Designing an antibody Fv against a Bacteroidota cupin

The binder covered a mixed surface of a cupin from Bacteroidota, where strands bearing charged and aromatic side chains met helical segments and largely polar loops.

Target sequence: MESYELNEPGFFPFLIRDGWQVAKLNYIAEQHINNIQKIEVHQQTDEVFVLLKGSAVLIIADLQNEKPLFKIKSMQPLSVYNIPKGTWHNIAMEEGSEVLIVEKSNTHLHDVDYFELAPKDITNLKGEFFKS

Starting design: VH: QVQLTESGPGLVAPSQSLSITCTVSGFSLTSFAVHWVRQPPGKGLEWLVVISDSGDTSYNSALKSRLSISKDNSKSQVFLKMNSLQTDDTAMYYCARHNGGAYWGQGTTLTVSS VL: DIELTQSPATLSVTPGDSVSLSCRASQSVDKMLHWYQQKSHESPRLLIKYASTLASGIPSRFSGSGSGTDFTLSINSVETEDFGMYFCQQGYSEELTFGGGTKLEIK

The predicted pose of the binder on its target:
């Protein structure tokens, strides 16, 4: 039996196996709504999110002609959220929040693409975020 | 704007070690992975190694025993080290931000010669 | 390793011609196949990502198609600035690999 205590800020894939991995994402300033500057997509994996502590908001984007249309979902305790492969997304986190992530192994190394948000996109994202 | 700039020694004798630095600007190394790719003169591209935003690494298995990668996030620098250089390590060395390869450095030439 | 075989090795054309470049993978890479252009003494330039998505700032005369093992880069009405090397690259596996390249040259 193995146990893990993971208190360092940021993304840490602590359990990597053939075909799957479990990671912990602890709050880091880059994940604060005021500092989000990109969205990402995985083409080979779904990405499962579980809120362990604090508050976090899942960000989904429909990206058409380099124009993202955002939808957001405030995470609830005890809920499991799946981001299907090919879906543009990010997560906005409050200080002290912790999230568990399950996905296909090593996708953070080779199966990720990014879209950098223009200032107008960031304004629109914050507009959606603060409506909810 | 996103920029990557390689710097290295230019000329190195066989059996010695290479140290090349990629200096980045316009993005944080805590948010993006950086790759090293080389191109021998007149030949194609060969992927060498990646370091992720979280610091995890993956290496070209044929070169793994001679390669290491590290980074200093606060200095916006990624470091490539290659040991036991041979003349066939002569190449242009590029760093690139992953994300579909849209951002490449200009490259730095390494010549391994006696 | 996933091997990428590009053909032809050299393609000689006149400006205005339309051409297709082939990349074949030794095993399925799904749609995780990218195309680069490299002109003499320059860094690679991304043209197409994920088999068919045109990269930002790339002229619409470039297009890509395919999935699995067989991929095509097409250039409709080649312009003089299009001559150079073209590489495919797979991002399906943890070890990224490039094809050997196709040289597009003036006839």
């Amino acid at each position: 039996m193995e146990s893990y205590e993971l208190n360092e800020p940021g993304f840490f894939p602590f359990l990597i196996r053939d075909g799957w991995q479990v990671a912990k994402l602890n709050y880091i300033a880059e994940q604060h709504i005021n500092n989000i500057q990109k969205i990402e997509v995985h083409q080979q994996t779904d990405e499962v999110f579980v809120l362990l502590k604090g508050s976090a908001v899942l960000i989904i984007a429909d990206l058409q002609n380099e124009k993202p249309l955002f939808k957001i979902k405030s995470m609830q305790p005890l809920s499991v959220y799946n981001i299907p492969k090919g879906t543009w997304h990010n997560i906005a986190m409050e200080e002290g929040s912790e999230v568990l992530i399950v996905e296909k192994s090593n996708t953070h190394l080779h199966d990720v693409d990014y879209f950098e948000l223009a200032p107008k996109d960031i304004t629109n994202l914050k507009g959606e975020f603060f409506k909810s | 704007q996103v920029q990557l700039t390689e710097s290295g020694p230019g000329l190195v004798a066989p059996s010695q070690s290479l140290s090349i630095t990629c200096t980045v600007s316009g993005f944080s190394l805590t948010s993006f992975a950086v790759h090293w790719v080389r191109q021998p003169p007149g030949k194609g591209l060969e992927w060498l190694v990646v370091i992720s935003d979280s610091g995890d690494t993956s290496y070209n298995s044929a070169l793994k025993s001679r390669l290491s990668i590290s980074k200093d996030n606060s200095k916006s620098q990624v470091f490539l080290k290659m040991n036991s250089l041979q003349t066939d390590d002569t190449a242009m060395y590029y760093c690139a931000r992953h994300n579909g390869g849209a951002y490449w450095g200009q490259g730095t030439t390494l010549t391994v010669s006696s | 390793d996933i091997e990428l075989t590009q053909s032809p090795a050299t393609l000689s054309v006149t400006p205005g011609d339309s051409v297709s470049l082939s990349c074949r993978a030794s095993q399925s890479v799904d749609k995780m196949l990218h195309w680069y252009q490299q002109k003499s003494h320059e860094s690679p330039r991304l043209l197409i990502k994920y088999a068919s998505t045109l990269a930002s700032g790339i002229p619409s005369r470039f297009s890509g198609s395919g999935s699995g093992t067989d991929f095509t880069l097409s250039i409709n009405s080649v312009e003089t600035e299009d001559f150079g090397m073209y590489f495919c690259q797979q991002g399906y596996s943890e070890e990224l690999t490039f094809g050997g390249g196709t040289k597009l040259e003036i006839k």

All structures and binding outcomes described here were computed predictions, and none was measured experimentally. HC and LC mark the antibody's heavy and light chains, and residues without a chain label belong to the target. Numbering is sequential along each chain. Each mutant was built from and compared with the reference, the best design up to that point.

1. HC Ser31Tyr, HC Asn99Gln and LC Met32His together ranked far worse than the starting design. Originally, the HC Ser31 backbone hydrogen-bonded to Lys38, HC Asn99 engaged Tyr114, and LC Met32 lay against Gln43, Gln44 and Asp111. The mutant could not be placed reliably on the target, so no single substitution could be blamed.

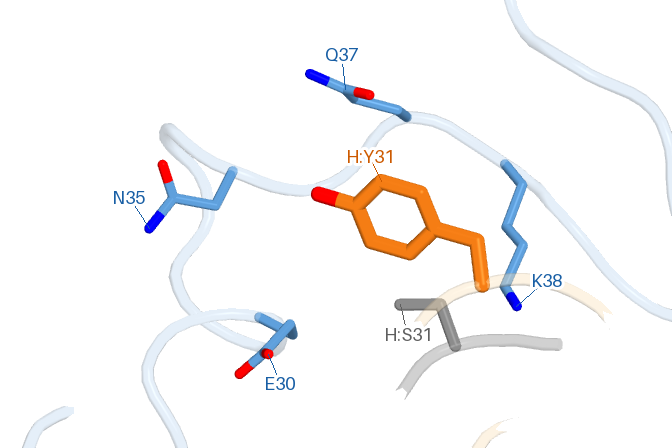
HC Ser31Tyr is shown with the old side chain gray, the new one orange, and target residues, including Glu30 and Lys38, blue. Only one of the repeated predictions is pictured each time, with dashes for its possible hydrogen bonds; only those that persist from model to model count as bonds in the text.

2. HC Ser58Ala with LC Glu94Val was predicted to improve binding greatly, and this mutant became the reference. In CDR-L3, valine gave up the glutamate's hydrogen bond to Asn106 but packed against Asn106, Leu109 and His110, while the LC Gly91 backbone gained a bond to His110. HC position 58 only grazed Leu109 either way. Added nonpolar packing was a plausible explanation, although neither substitution was tested alone.

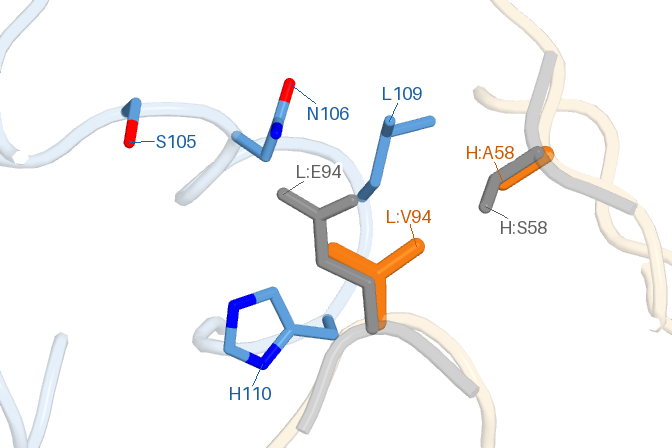
LC Glu94Val and HC Ser58Ala are shown with Asn106, Leu109 and His110.

3. HC Ser31Arg, HC Val50Met and HC Thr57Met underperformed badly in silico. The CDR-H1 arginine exchanged a hydrogen bond to Glu30 for bonds to Gln37 and the Asn35 backbone. In CDR-H2, HC Met50 leaned on Leu109, while HC Met57 found no lasting partner. These contacts did not readily explain so large a drop.

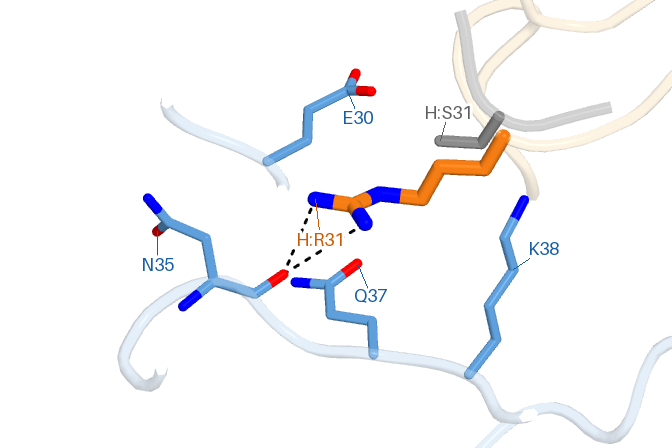
HC Ser31Arg is shown with Glu30, Asn35, Gln37 and Lys38.

4. The predicted effect of HC Asp56Tyr, LC Ser93Arg and LC Val94Tyr was strongly negative. HC Asp56 had hydrogen-bonded to His108, LC Ser93 had skimmed His110, and LC Val94 had packed nearby. Three larger side chains may have crowded this region, but the mutant yielded no dependable complex to inspect.

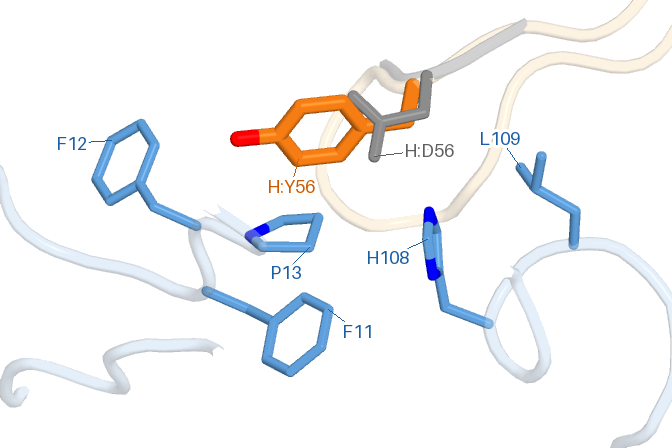
HC Asp56Tyr appears with Phe11, Pro13, His108 and Leu109.

5. LC Met32Phe with LC Val94Glu was predicted to diminish binding sharply. The CDR-L1 phenylalanine lost the methionine's contact with Asp111, and the restored glutamate lost Leu109. The LC Gly91 backbone bond also shifted from His110 to Gln44. This fitted a preference for valine over glutamate at LC position 94, though the phenylalanine could have contributed.

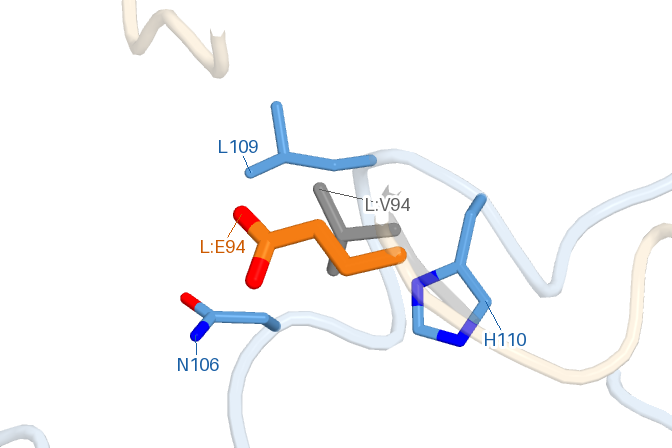
LC Val94Glu appears with Asn106, Leu109 and His110.

6. HC Asn99Gly ranked better and was carried forward. The asparagine in CDR-H3 had rested against Tyr114, whereas glycine only brushed Asp113 and Tyr114. That side-chain contact was therefore dispensable in the model. Glycine permits backbone angles that other residues disfavor, and it may have let the loop settle with less strain.

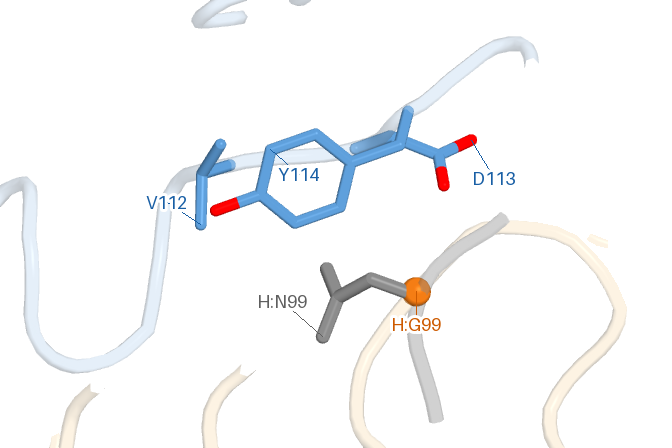
HC Asn99Gly is drawn with Val112, Asp113 and Tyr114.

7. HC Ser28Glu was predicted to impair binding severely. The serine in CDR-H1 had made marginal contact with Glu30, and the glutamate held no stable contact at all. Repulsion between the two carboxylates was a reasonable inference, since charge can act without direct contact.

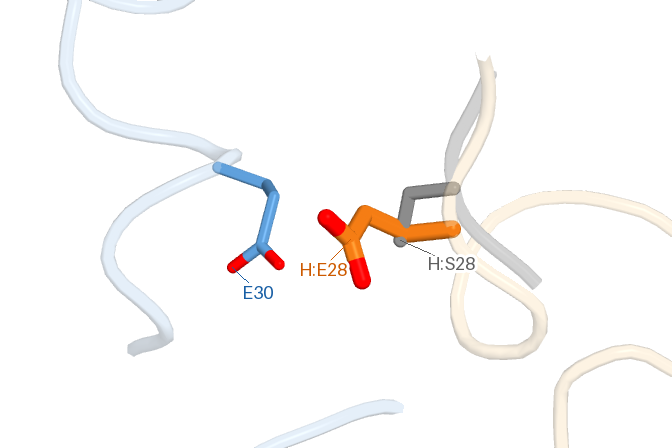
HC Ser28Glu is drawn with Glu30.

8. HC Ser54Tyr with HC Arg97Lys ranked far worse. The CDR-H2 tyrosine packed against Phe11, which serine had scarcely reached, and the CDR-H3 lysine preserved the salt bridge to Glu116. The contacts left the loss unexplained, although lysine cannot reproduce arginine's reach or hydrogen-bond geometry.

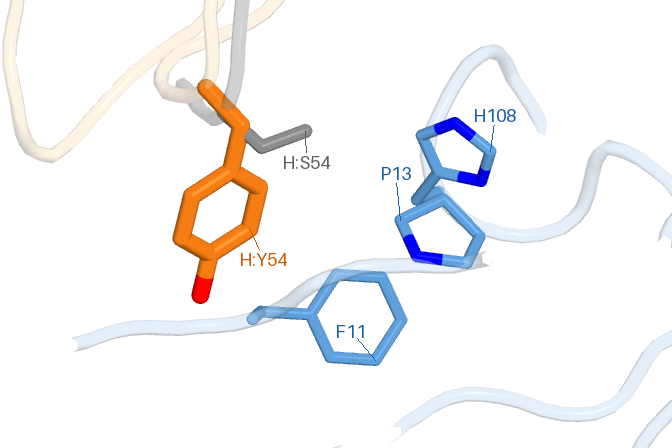
HC Ser54Tyr is shown with Phe11, Pro13 and His108.

9. HC Ser52Gly with LC Tyr92Leu ranked about level with the reference, which was retained. Leucine still packed against Gln44 but lacked the earlier backbone bond to it, and glycine lost a faint contact with His108. Two new interactions may have compensated: LC Asp30 hydrogen-bonded to Gln44, and HC Val50 settled against Leu109.

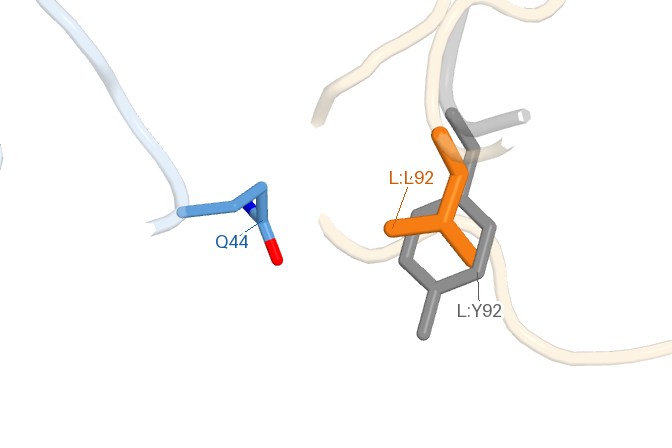
LC Tyr92Leu is shown with Gln44.

10. HC Asp53Glu, HC Ser54Tyr and LC Gly91Asn outperformed the reference in silico, and all three were kept. Glutamate, one methylene longer than aspartate, reached Tyr114 with a hydrogen bond. The tyrosine lay against the rings of Phe11 and His108, and the asparagine hydrogen-bonded with His110, although LC Val94 lost its packing against Asn106. Each substitution firmed up a marginal contact, so none could take sole credit.

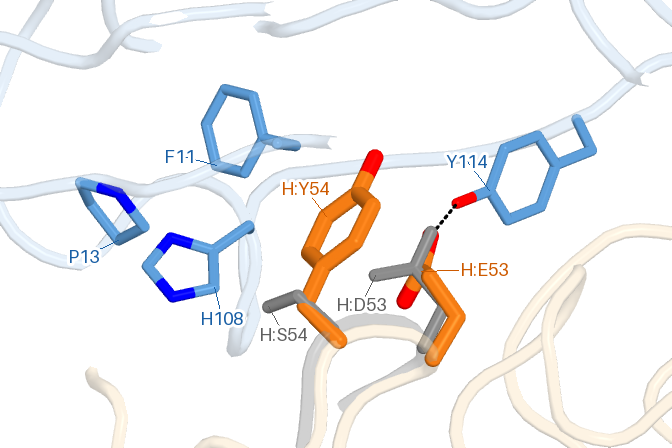
HC Ser54Tyr and HC Asp53Glu appear with Phe11, His108 and Tyr114.

11. For HC Arg97Lys, LC Met32Arg and LC Ser93Tyr, the predicted effect was strongly negative. The lysine still paired with Glu116, LC Arg32 added a salt bridge to Asp111, and LC Tyr93 stayed peripheral. However, HC His98 lost packing against His110, LC Tyr50 lost Gln43, and HC Glu53 approached the like-charged Glu40. The lysine, shared with mutant 8, was a suspect but was never isolated.

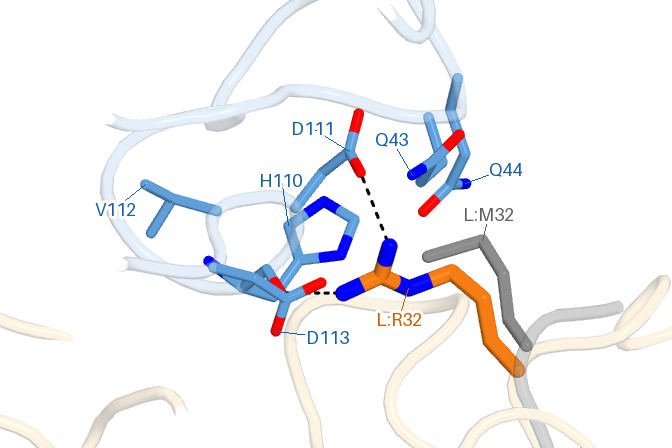
LC Met32Arg appears with Gln43, Gln44, His110 and Asp111.

12. HC Ser52Arg, HC Tyr103Glu and LC Asn91His were predicted to diminish binding greatly. Arginine turned glancing contacts into packing against His108 and Leu109, with hydrogen bonds to Tyr114 and the His108 backbone. Yet HC Tyr54 lost His108, HC His98 lost His110, and LC His91 lacked the asparagine's bond to the His110 backbone. HC Glu103 also put an acid where tyrosine had bordered Glu116. These costs may have outweighed the gains.

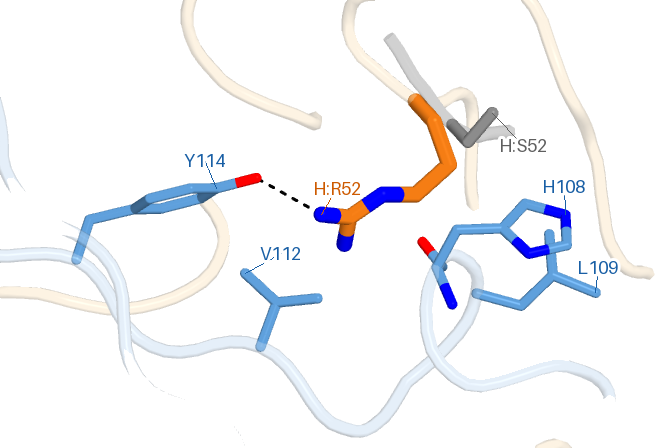
HC Ser52Arg is drawn with His108, Leu109 and Tyr114.

13. HC Gly99Lys ranked worse. Lysine packed against Val112 and Tyr114, but neighboring HC His98 lost its packing against His110 and Val112 and its bond to the Val112 backbone. Read with mutant 6, this suggested that the loop fitted best with no side chain at this position.

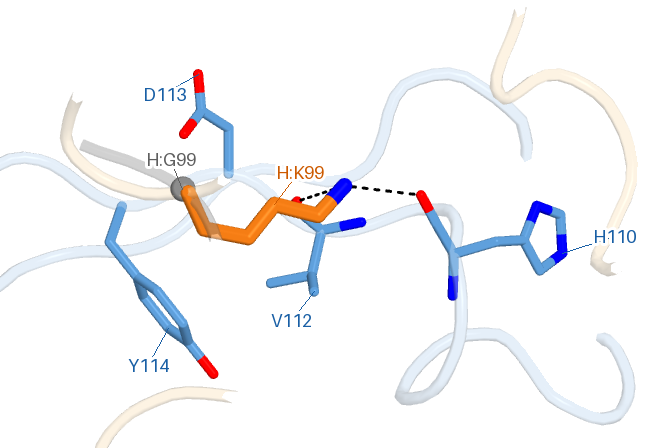
HC Gly99Lys is drawn with His110, Val112 and Tyr114.

14. HC Glu53Val, LC Tyr50Arg and LC Asn91Ser underperformed in silico. The CDR-L2 arginine formed a salt bridge with Asp113, where tyrosine had packed. Valine, however, could not hydrogen-bond to Tyr114, and serine lost the bond to the His110 backbone. The new charge pair apparently did not offset the other changes.

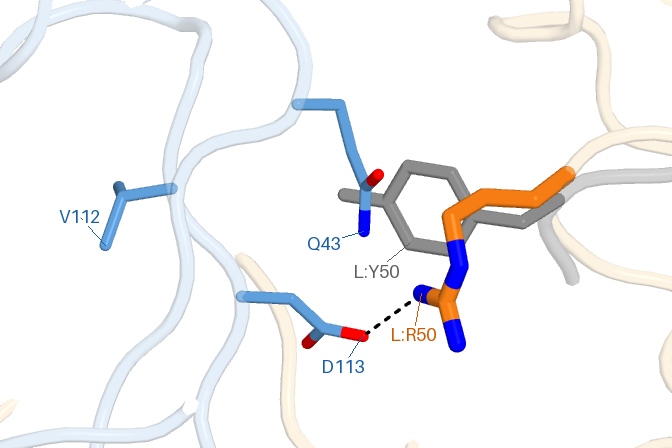
LC Tyr50Arg is shown with Gln43, Val112 and Asp113.

15. HC Phe32Leu, LC Asn91Leu and LC Val94Tyr were predicted to impair binding severely. HC Leu32 kept Lys38 and Tyr114 but no longer reached Glu116, and LC Leu91 had no polar side chain to offer the His110 backbone. LC Tyr94 extended packing from His110 to Asn106 and Leu109, but that broader contact did not rescue the combination.

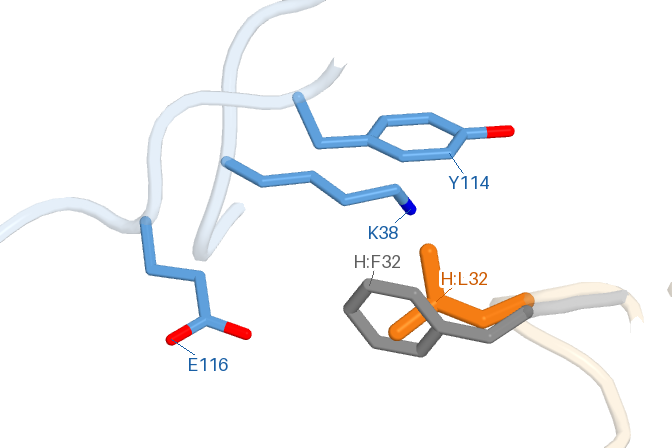
HC Phe32Leu is shown with Lys38, Tyr114 and Glu116.

16. HC Tyr54Val, HC Asp56Leu and LC Tyr92Ser ranked far worse. The substitutions removed the ring lying against Phe11 and His108, the carboxylate beside His108, and the ring against Gln44. Losing these together may have undermined the interface, but the modelled complex was too uncertain to show new contacts.

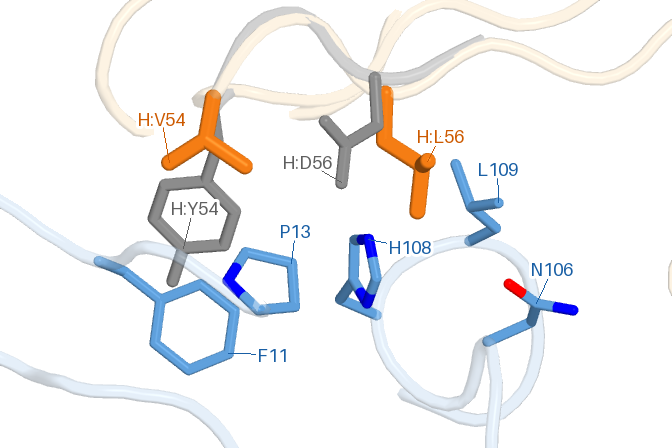
HC Tyr54Val and HC Asp56Leu are laid onto the earlier design's pose, with Phe11, Pro13 and His108.

Mutant 10 was the best design overall, ranking far better than the start with a confidently predicted interface. It carried HC Asp53Glu, HC Ser54Tyr, HC Ser58Ala, HC Asn99Gly, LC Gly91Asn and LC Glu94Val.

Final design: VH: QVQLTESGPGLVAPSQSLSITCTVSGFSLTSFAVHWVRQPPGKGLEWLVVISEYGDTAYNSALKSRLSISKDNSKSQVFLKMNSLQTDDTAMYYCARHGGGAYWGQGTTLTVSS VL: DIELTQSPATLSVTPGDSVSLSCRASQSVDKMLHWYQQKSHESPRLLIKYASTLASGIPSRFSGSGSGTDFTLSINSVETEDFGMYFCQQNYSVELTFGGGTKLEIK

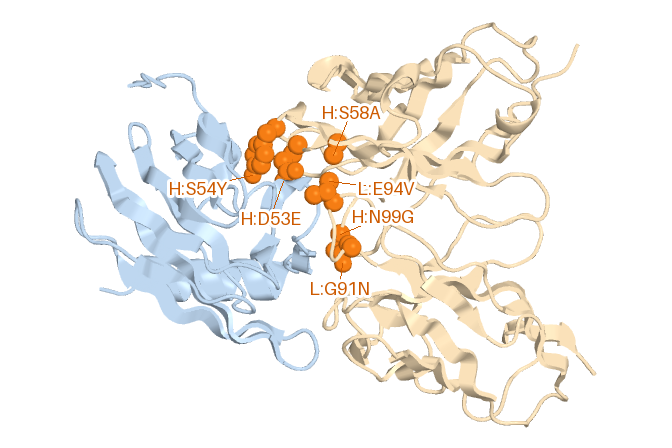
The final complex shows the target in pale blue, the binder in pale orange, and side chains that differ from the start as orange spheres.

The predictions favored a binder that followed the target from His108 to Glu116 with matching chemistry. Basic side chains met the acids: HC Arg97 at Glu116 and LC Lys49 at Asp113. Polar side chains supplied hydrogen bonds: HC Glu53 to Tyr114, HC Asp56 to His108, and HC His98 and LC Asn91 to the backbones of Val112 and His110, respectively. Aromatic rings covered the flanks, with HC Phe32 at Lys38 and Tyr114, HC Tyr54 at Phe11, and LC Tyr50 and LC Tyr92 joining LC Met32 around Gln43 and Gln44. Glycine was preferred at HC position 99, and the better combinations had a compact valine at LC position 94.

The predictions argued most directly against glutamate at HC position 28, near Glu30, and a long side chain at HC position 99. Combined substitutions also cautioned against lysine at HC position 97, bulk at HC position 31 or LC position 94, and replacing LC Met32. New contacts tended to be a poor trade when they displaced those of HC His98 or LC Asn91.